The target was the bacterial mannose-specific PTS system EIIAB component, with the sequence: MANIVLCRIDSRLIHGQVVTKWVGQSQANRIAVVSDELDADPFMKNIYLMAAPPNIKVDCYSNQSFAASWKENQLGDGNVLVLFPSLAAIQQAVQQGFDVTTIQVGGLGGGPNRKAVFQNITLDEKDVGILNDLKSRGIQVFFQTIPEDKPQSLDDILKKF

The starting nanobody had the sequence: EVQLVESGGGLVQPGGSLRLSCAASGFILRIYEASWVRQAPGKGLEWIGDIEPLNKTHYNPSLKSLVTISRDNSKNTLYLQMNSLRAEDTATYYCTATLDIFFGGDEPIEYWGQGTTVTVSS

Binding was never measured, and all structures and outcomes described here are computational predictions.

The first candidate carried I28Y in CDR1 (numbering is sequential along each chain), where Ile28 had only grazed target Phe43. The mutation was predicted to make a better binder, and the candidate became the incumbent, the best design so far. Tyr28 held no steady contact, but hydrogen bonds appeared between binder His58 and target Ser11, and between the backbones of binder Tyr59 and target Gly110. The benefit may therefore have been indirect.

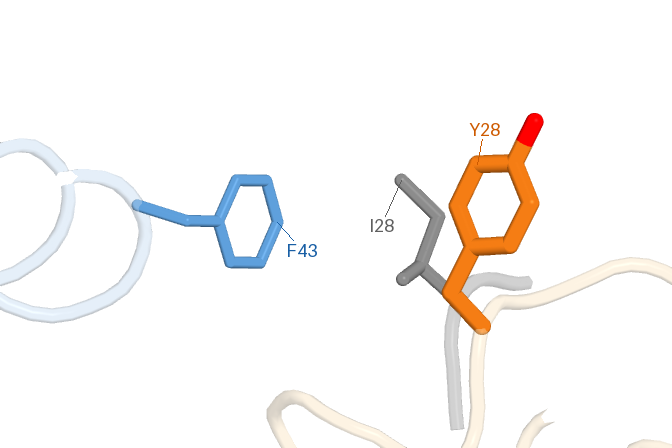
I28Y beside target Phe43, with the old side chain in gray, the new one in orange and the target residue in blue. Each close-up shows one of several predicted models, with close polar atoms joined by dashes; the discussion ignores those that don't recur across predictions.

In CDR2, E52L replaced a glutamate that lay against target Arg12 and formed a salt bridge with it. The mutation greatly improved predicted binding and was retained. Leu52 still rested on Arg12, while binder His58 and Pro61 gained packing against target Ser11 and Thr122, respectively. With binder Glu33 and Asp50 already pairing with the arginine, a nonpolar neighbor probably suited it better than another acid that was costly to bury.

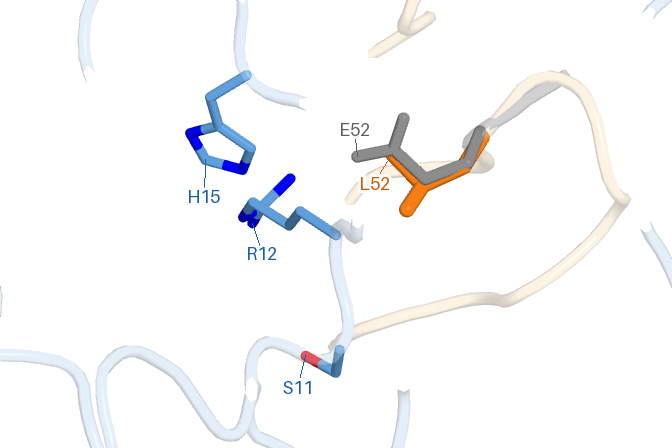
E52L with target Ser11, Arg12 and His15.

L54F enlarged a CDR2 leucine nestled among target Glu37, Leu38, Asp41 and Met44. The binder bearing it underperformed the incumbent in the predictions. Phe54 kept the same partners and CDR3 gained contacts, but the packing against target Ser11 and Thr122 was lost. The bulkier ring may have shifted the binder, favoring one part of the interface at the expense of another.

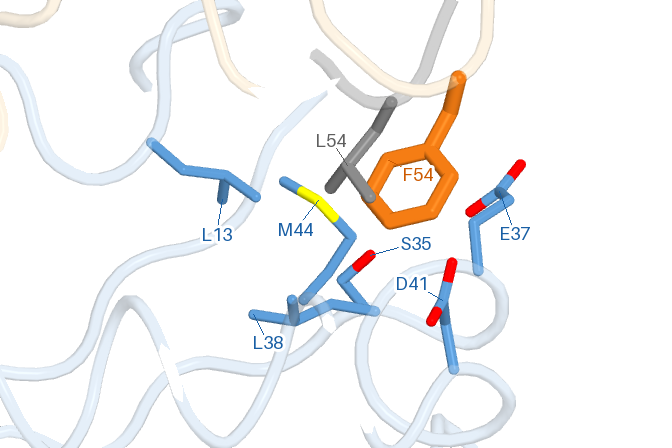
L54F among target Glu37, Leu38, Asp41 and Met44.

R30V removed a CDR1 arginine that formed a salt bridge with target Asp41 and leaned on target Phe43. The computed result was a far worse binder, which could not be placed on the target with confidence. Valine has neither the charge nor the reach of arginine, and either loss could have mattered.

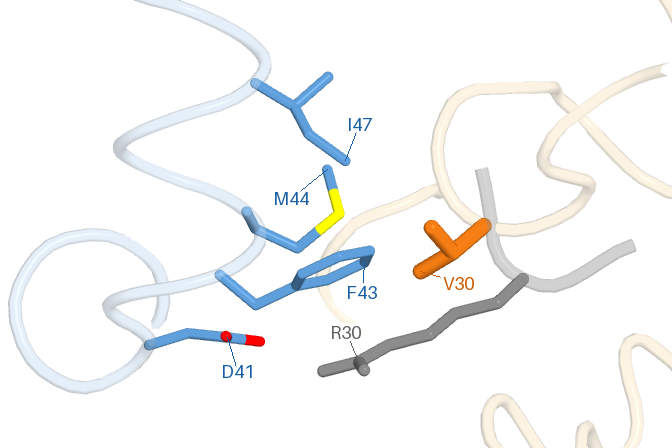
R30V with target Asp41, Phe43, Met44 and Ile47.

L52K put a positive charge where the CDR2 leucine had rested on target Arg12. It sharply weakened predicted binding, and no reliable bound arrangement emerged. Repulsion between the lysine and the arginine was a plausible cause.

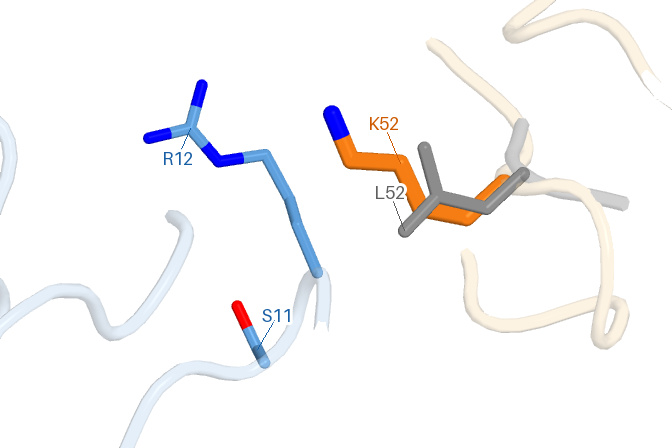
L52K with target Ser11 and Arg12.

In CDR3, E107D shortened a glutamate that scarcely reached target Gln17. This candidate was predicted to perform like the incumbent and was not adopted. Asp107 was just as marginal a contact, suggesting that side-chain length mattered little at this edge of the interface.

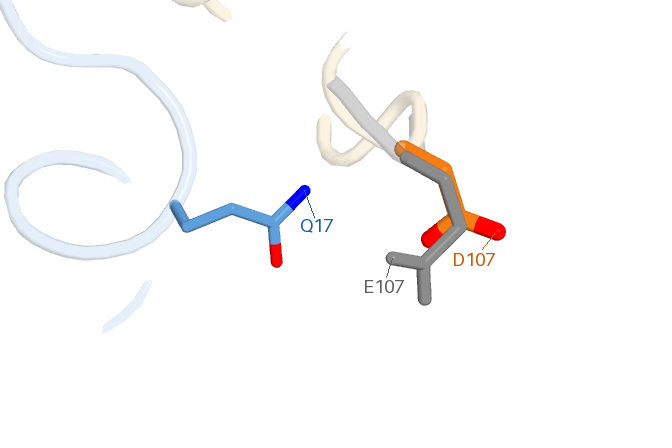
E107D near target Gln17.

L52D exchanged the leucine lying against target Arg12 for a short acid. In the model, this made for a worse binder. Despite its complementary charge, Asp52 maintained no contact with the target. The position seemed to reward nonpolar surface that could reach the arginine more than it rewarded an opposite charge.

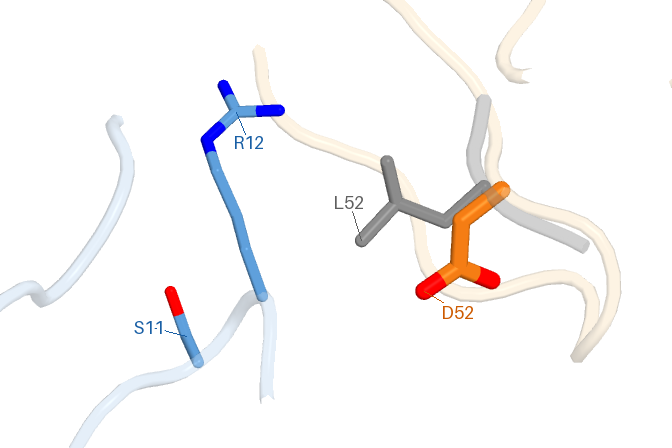
L52D with target Ser11 and Arg12.

D100W altered a CDR3 aspartate that fitted against target Gly16 and Gln17, hydrogen bonding to their backbone through its side chain and to Gly16 through its own backbone. The mutation severely weakened predicted binding, leaving no trustworthy pose to examine. The large indole probably could neither fit so close to the target's main chain nor replace the carboxylate as a hydrogen-bond acceptor.

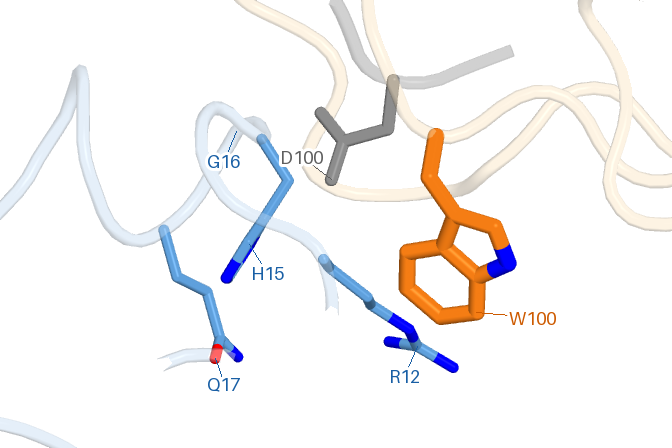
D100W with target Arg12, His15, Gly16 and Gln17.

F103L trimmed a CDR3 phenylalanine that sat in a hydrophobic pocket of target Ile14, Val19, Ile31, Ala51, Ala52, Pro53 and Val58, with its backbone hydrogen bonded to target Thr20. The candidate outperformed the incumbent in the predictions and replaced it. Leu103 kept the Thr20 bond and the packing against Ile14, Val19, Ile31 and Ala52, and added a main-chain hydrogen bond with Ala51. Binder Ile101 also reached target Ile47, and the backbone of binder Phe102 bonded to Thr20. The smaller side chain apparently let the loop settle more snugly, although it touched less of the pocket.

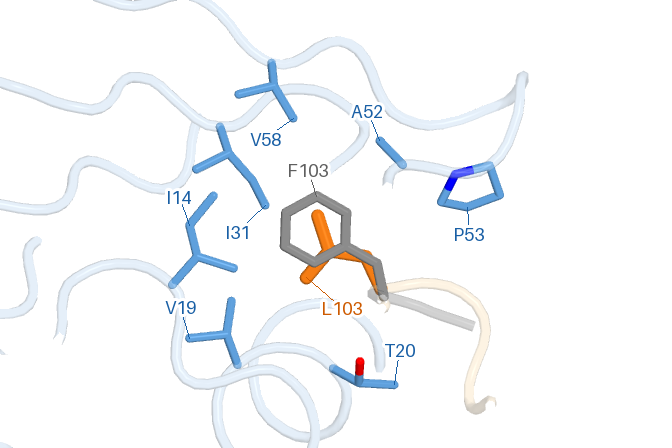
F103L among target Ile14, Val19, Thr20, Ile31, Ala52, Pro53 and Val58.

On this new background, D100M replaced the aspartate that lay against target Gly16 and Gln17 and bonded to their backbone. It made for a far worse binder in the model. Met100 preserved only the main-chain bond to Gly16. Binder Phe102 lost its bond to target Thr20, and binder Leu103 and Pro108 parted from target Ile31 and Gln17, respectively, suggesting that the aspartate helped position much of CDR3.

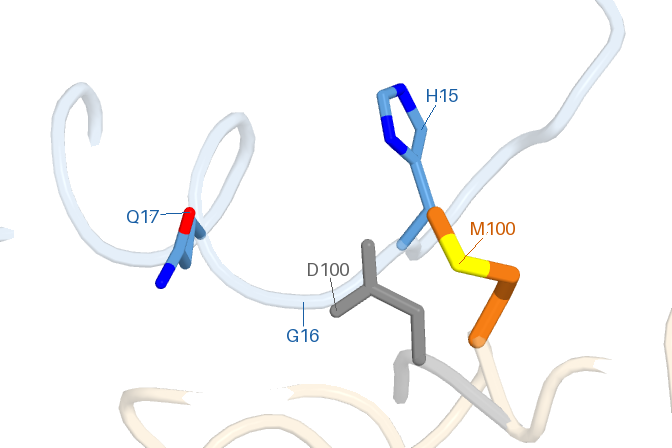
D100M with target His15, Gly16 and Gln17.

T57N changed a CDR2 threonine that only brushed target Gly110. It had no appreciable effect on predicted binding and was not carried forward. Asn57 remained equally peripheral, which may explain why one small polar residue could stand in for another.

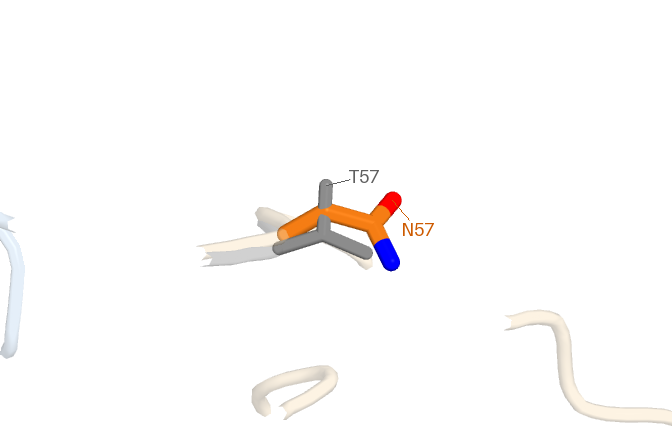
T57N, with no target residue close enough to be drawn.

D100L introduced a branched, nonpolar side chain in place of the aspartate held against target Gly16 and Gln17. The binder bearing it was predicted to fall far short of the incumbent. Leu100 kept the main-chain bond to Gly16 and touched target His15, but no longer engaged Gln17. Binder Leu54, His58 and Ile101 lost their packing against target Glu37, Ser11 and Ala51, respectively. A roughly aspartate-like shape thus seemed insufficient without polar atoms.

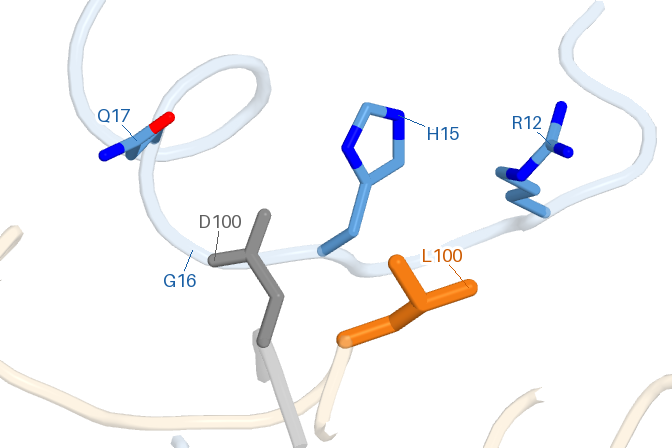
D100L with target Arg12, His15, Gly16 and Gln17.

In CDR1, E33L removed a glutamate that formed a salt bridge with target Arg12. The prediction was an essentially unchanged binder, so Glu33 stayed. Leu33 packed against the arginine, while binder Asp50 lost its salt bridge to that residue and binder His58 no longer touched it. The new nonpolar contact may have offset these losses.

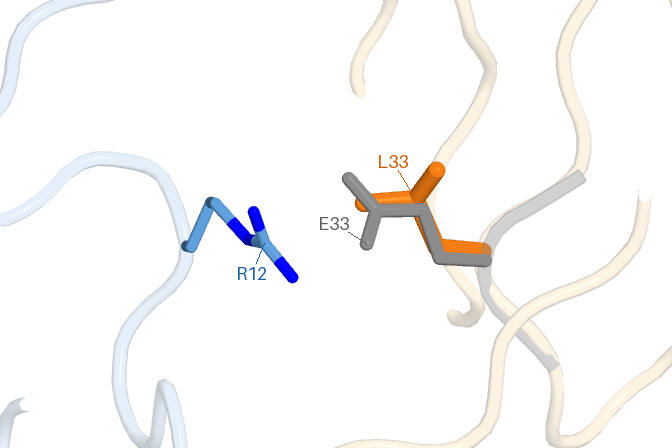
E33L beside target Arg12.

Y59N replaced a CDR2 tyrosine that shared a main-chain hydrogen bond with target Gly110 and rested on target Gly111. It left predicted binding about the same and was set aside. Asn59 kept the hydrogen bond but not the Gly111 contact, and binder His58 stopped packing against target Ser11. The useful interaction here probably belonged to the backbone.

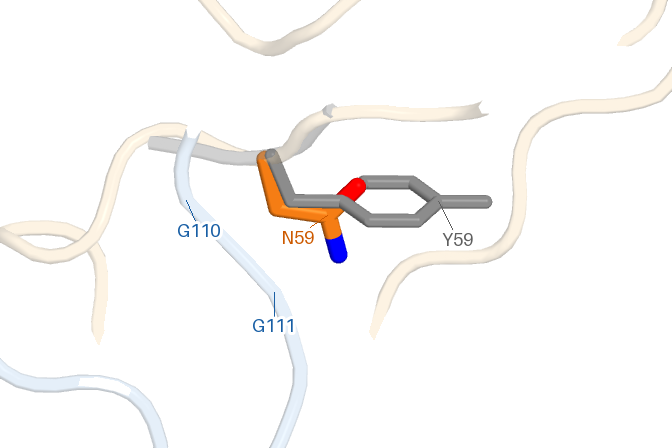
Y59N with target Gly110 and Gly111.

E107Q neutralized the CDR3 glutamate at the fringe of target Gln17. In the model, the candidate matched the incumbent, which remained in place. Binder Gln107 made the same glancing contact, so charge appeared no more important here than length.

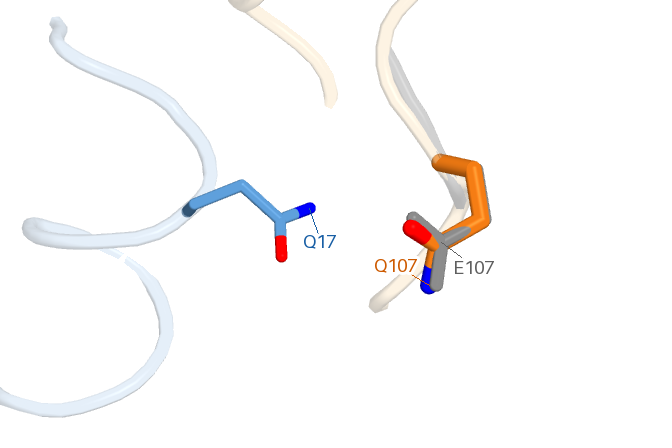
E107Q near target Gln17.

D100N converted the aspartate lying against target Gly16 and Gln17 into its neutral amide. This was predicted to make a worse binder. Asn100 retained the main-chain bond to Gly16, but packed against and hydrogen bonded to target His15 instead of engaging Gln17. The penalty was milder than with the hydrophobic replacements, suggesting that a small polar group did part of the job, while a carboxylate best suited the backbone amides of the target helix.

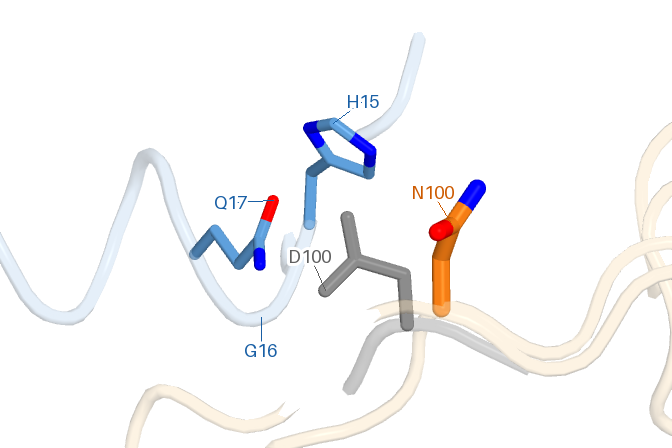
D100N with target His15, Gly16 and Gln17.

L54G deleted the CDR2 side chain that contacted target Glu37, Leu38, Asp41 and Met44. The mutation weakened computed binding. Gly54 had no persistent contact with the target, and it may also have loosened the loop. Taken with the phenylalanine result, this pointed to a preference for a medium-sized hydrophobic residue.

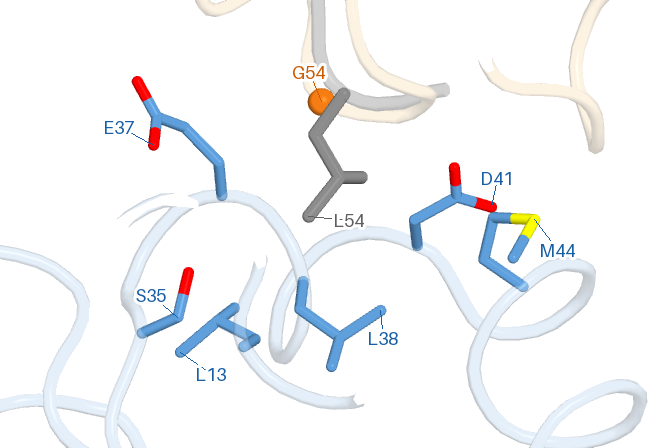
L54G among target Glu37, Leu38, Asp41 and Met44.

Y59F removed the hydroxyl from the CDR2 tyrosine that bonded through its backbone to target Gly110 and lay against target Gly111. The binder bearing it was predicted to perform on a par with the incumbent and was not adopted. Phe59 preserved these interactions, implying that the hydroxyl contributed little.

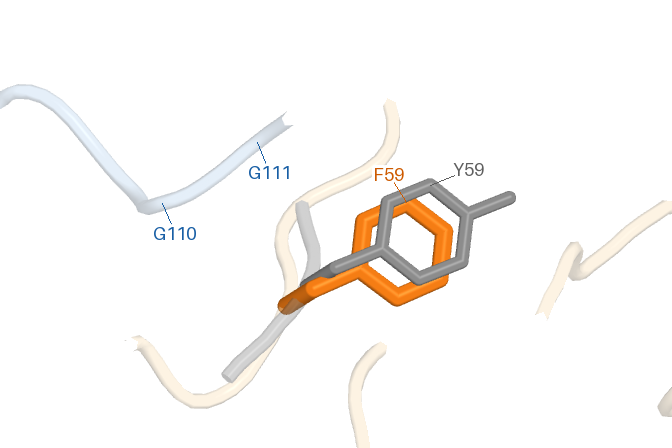
Y59F with target Gly110 and Gly111.

The best design overall combined I28Y, E52L and F103L. It was predicted to bind far better than the starting nanobody, with a confidently modelled interface, and had the sequence: EVQLVESGGGLVQPGGSLRLSCAASGFYLRIYEASWVRQAPGKGLEWIGDILPLNKTHYNPSLKSLVTISRDNSKNTLYLQMNSLRAEDTATYYCTATLDIFLGGDEPIEYWGQGTTVTVSS

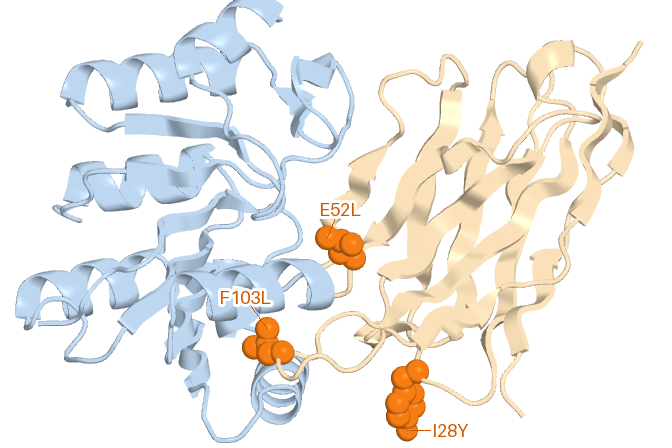
The final complex, with the target in pale blue, the binder in pale orange and the side chains that differ from the start as orange spheres.

Against this target, the predictions favored an interface carried by binder positions 30, 52, 54, 100 and 103. In CDR3, they preferred aspartate at 100, against the backbone of target Gly16 and Gln17, and leucine over phenylalanine at 103, in the hydrophobic pocket. In CDR2, they favored leucine at 52, against target Arg12, and at 54, beside target Leu38 and Met44. In CDR1, they favored arginine at 30, paired with target Asp41, and tyrosine at 28, although no direct contact explained the latter. Positions 33, 57, 59 and 107 tolerated the replacements tried. The changes to avoid, according to the model, were replacing Asp100, especially with a hydrophobic residue, placing a charge at 52, especially a positive one, exchanging Arg30 for a short nonpolar residue, and either enlarging or removing the side chain at 54.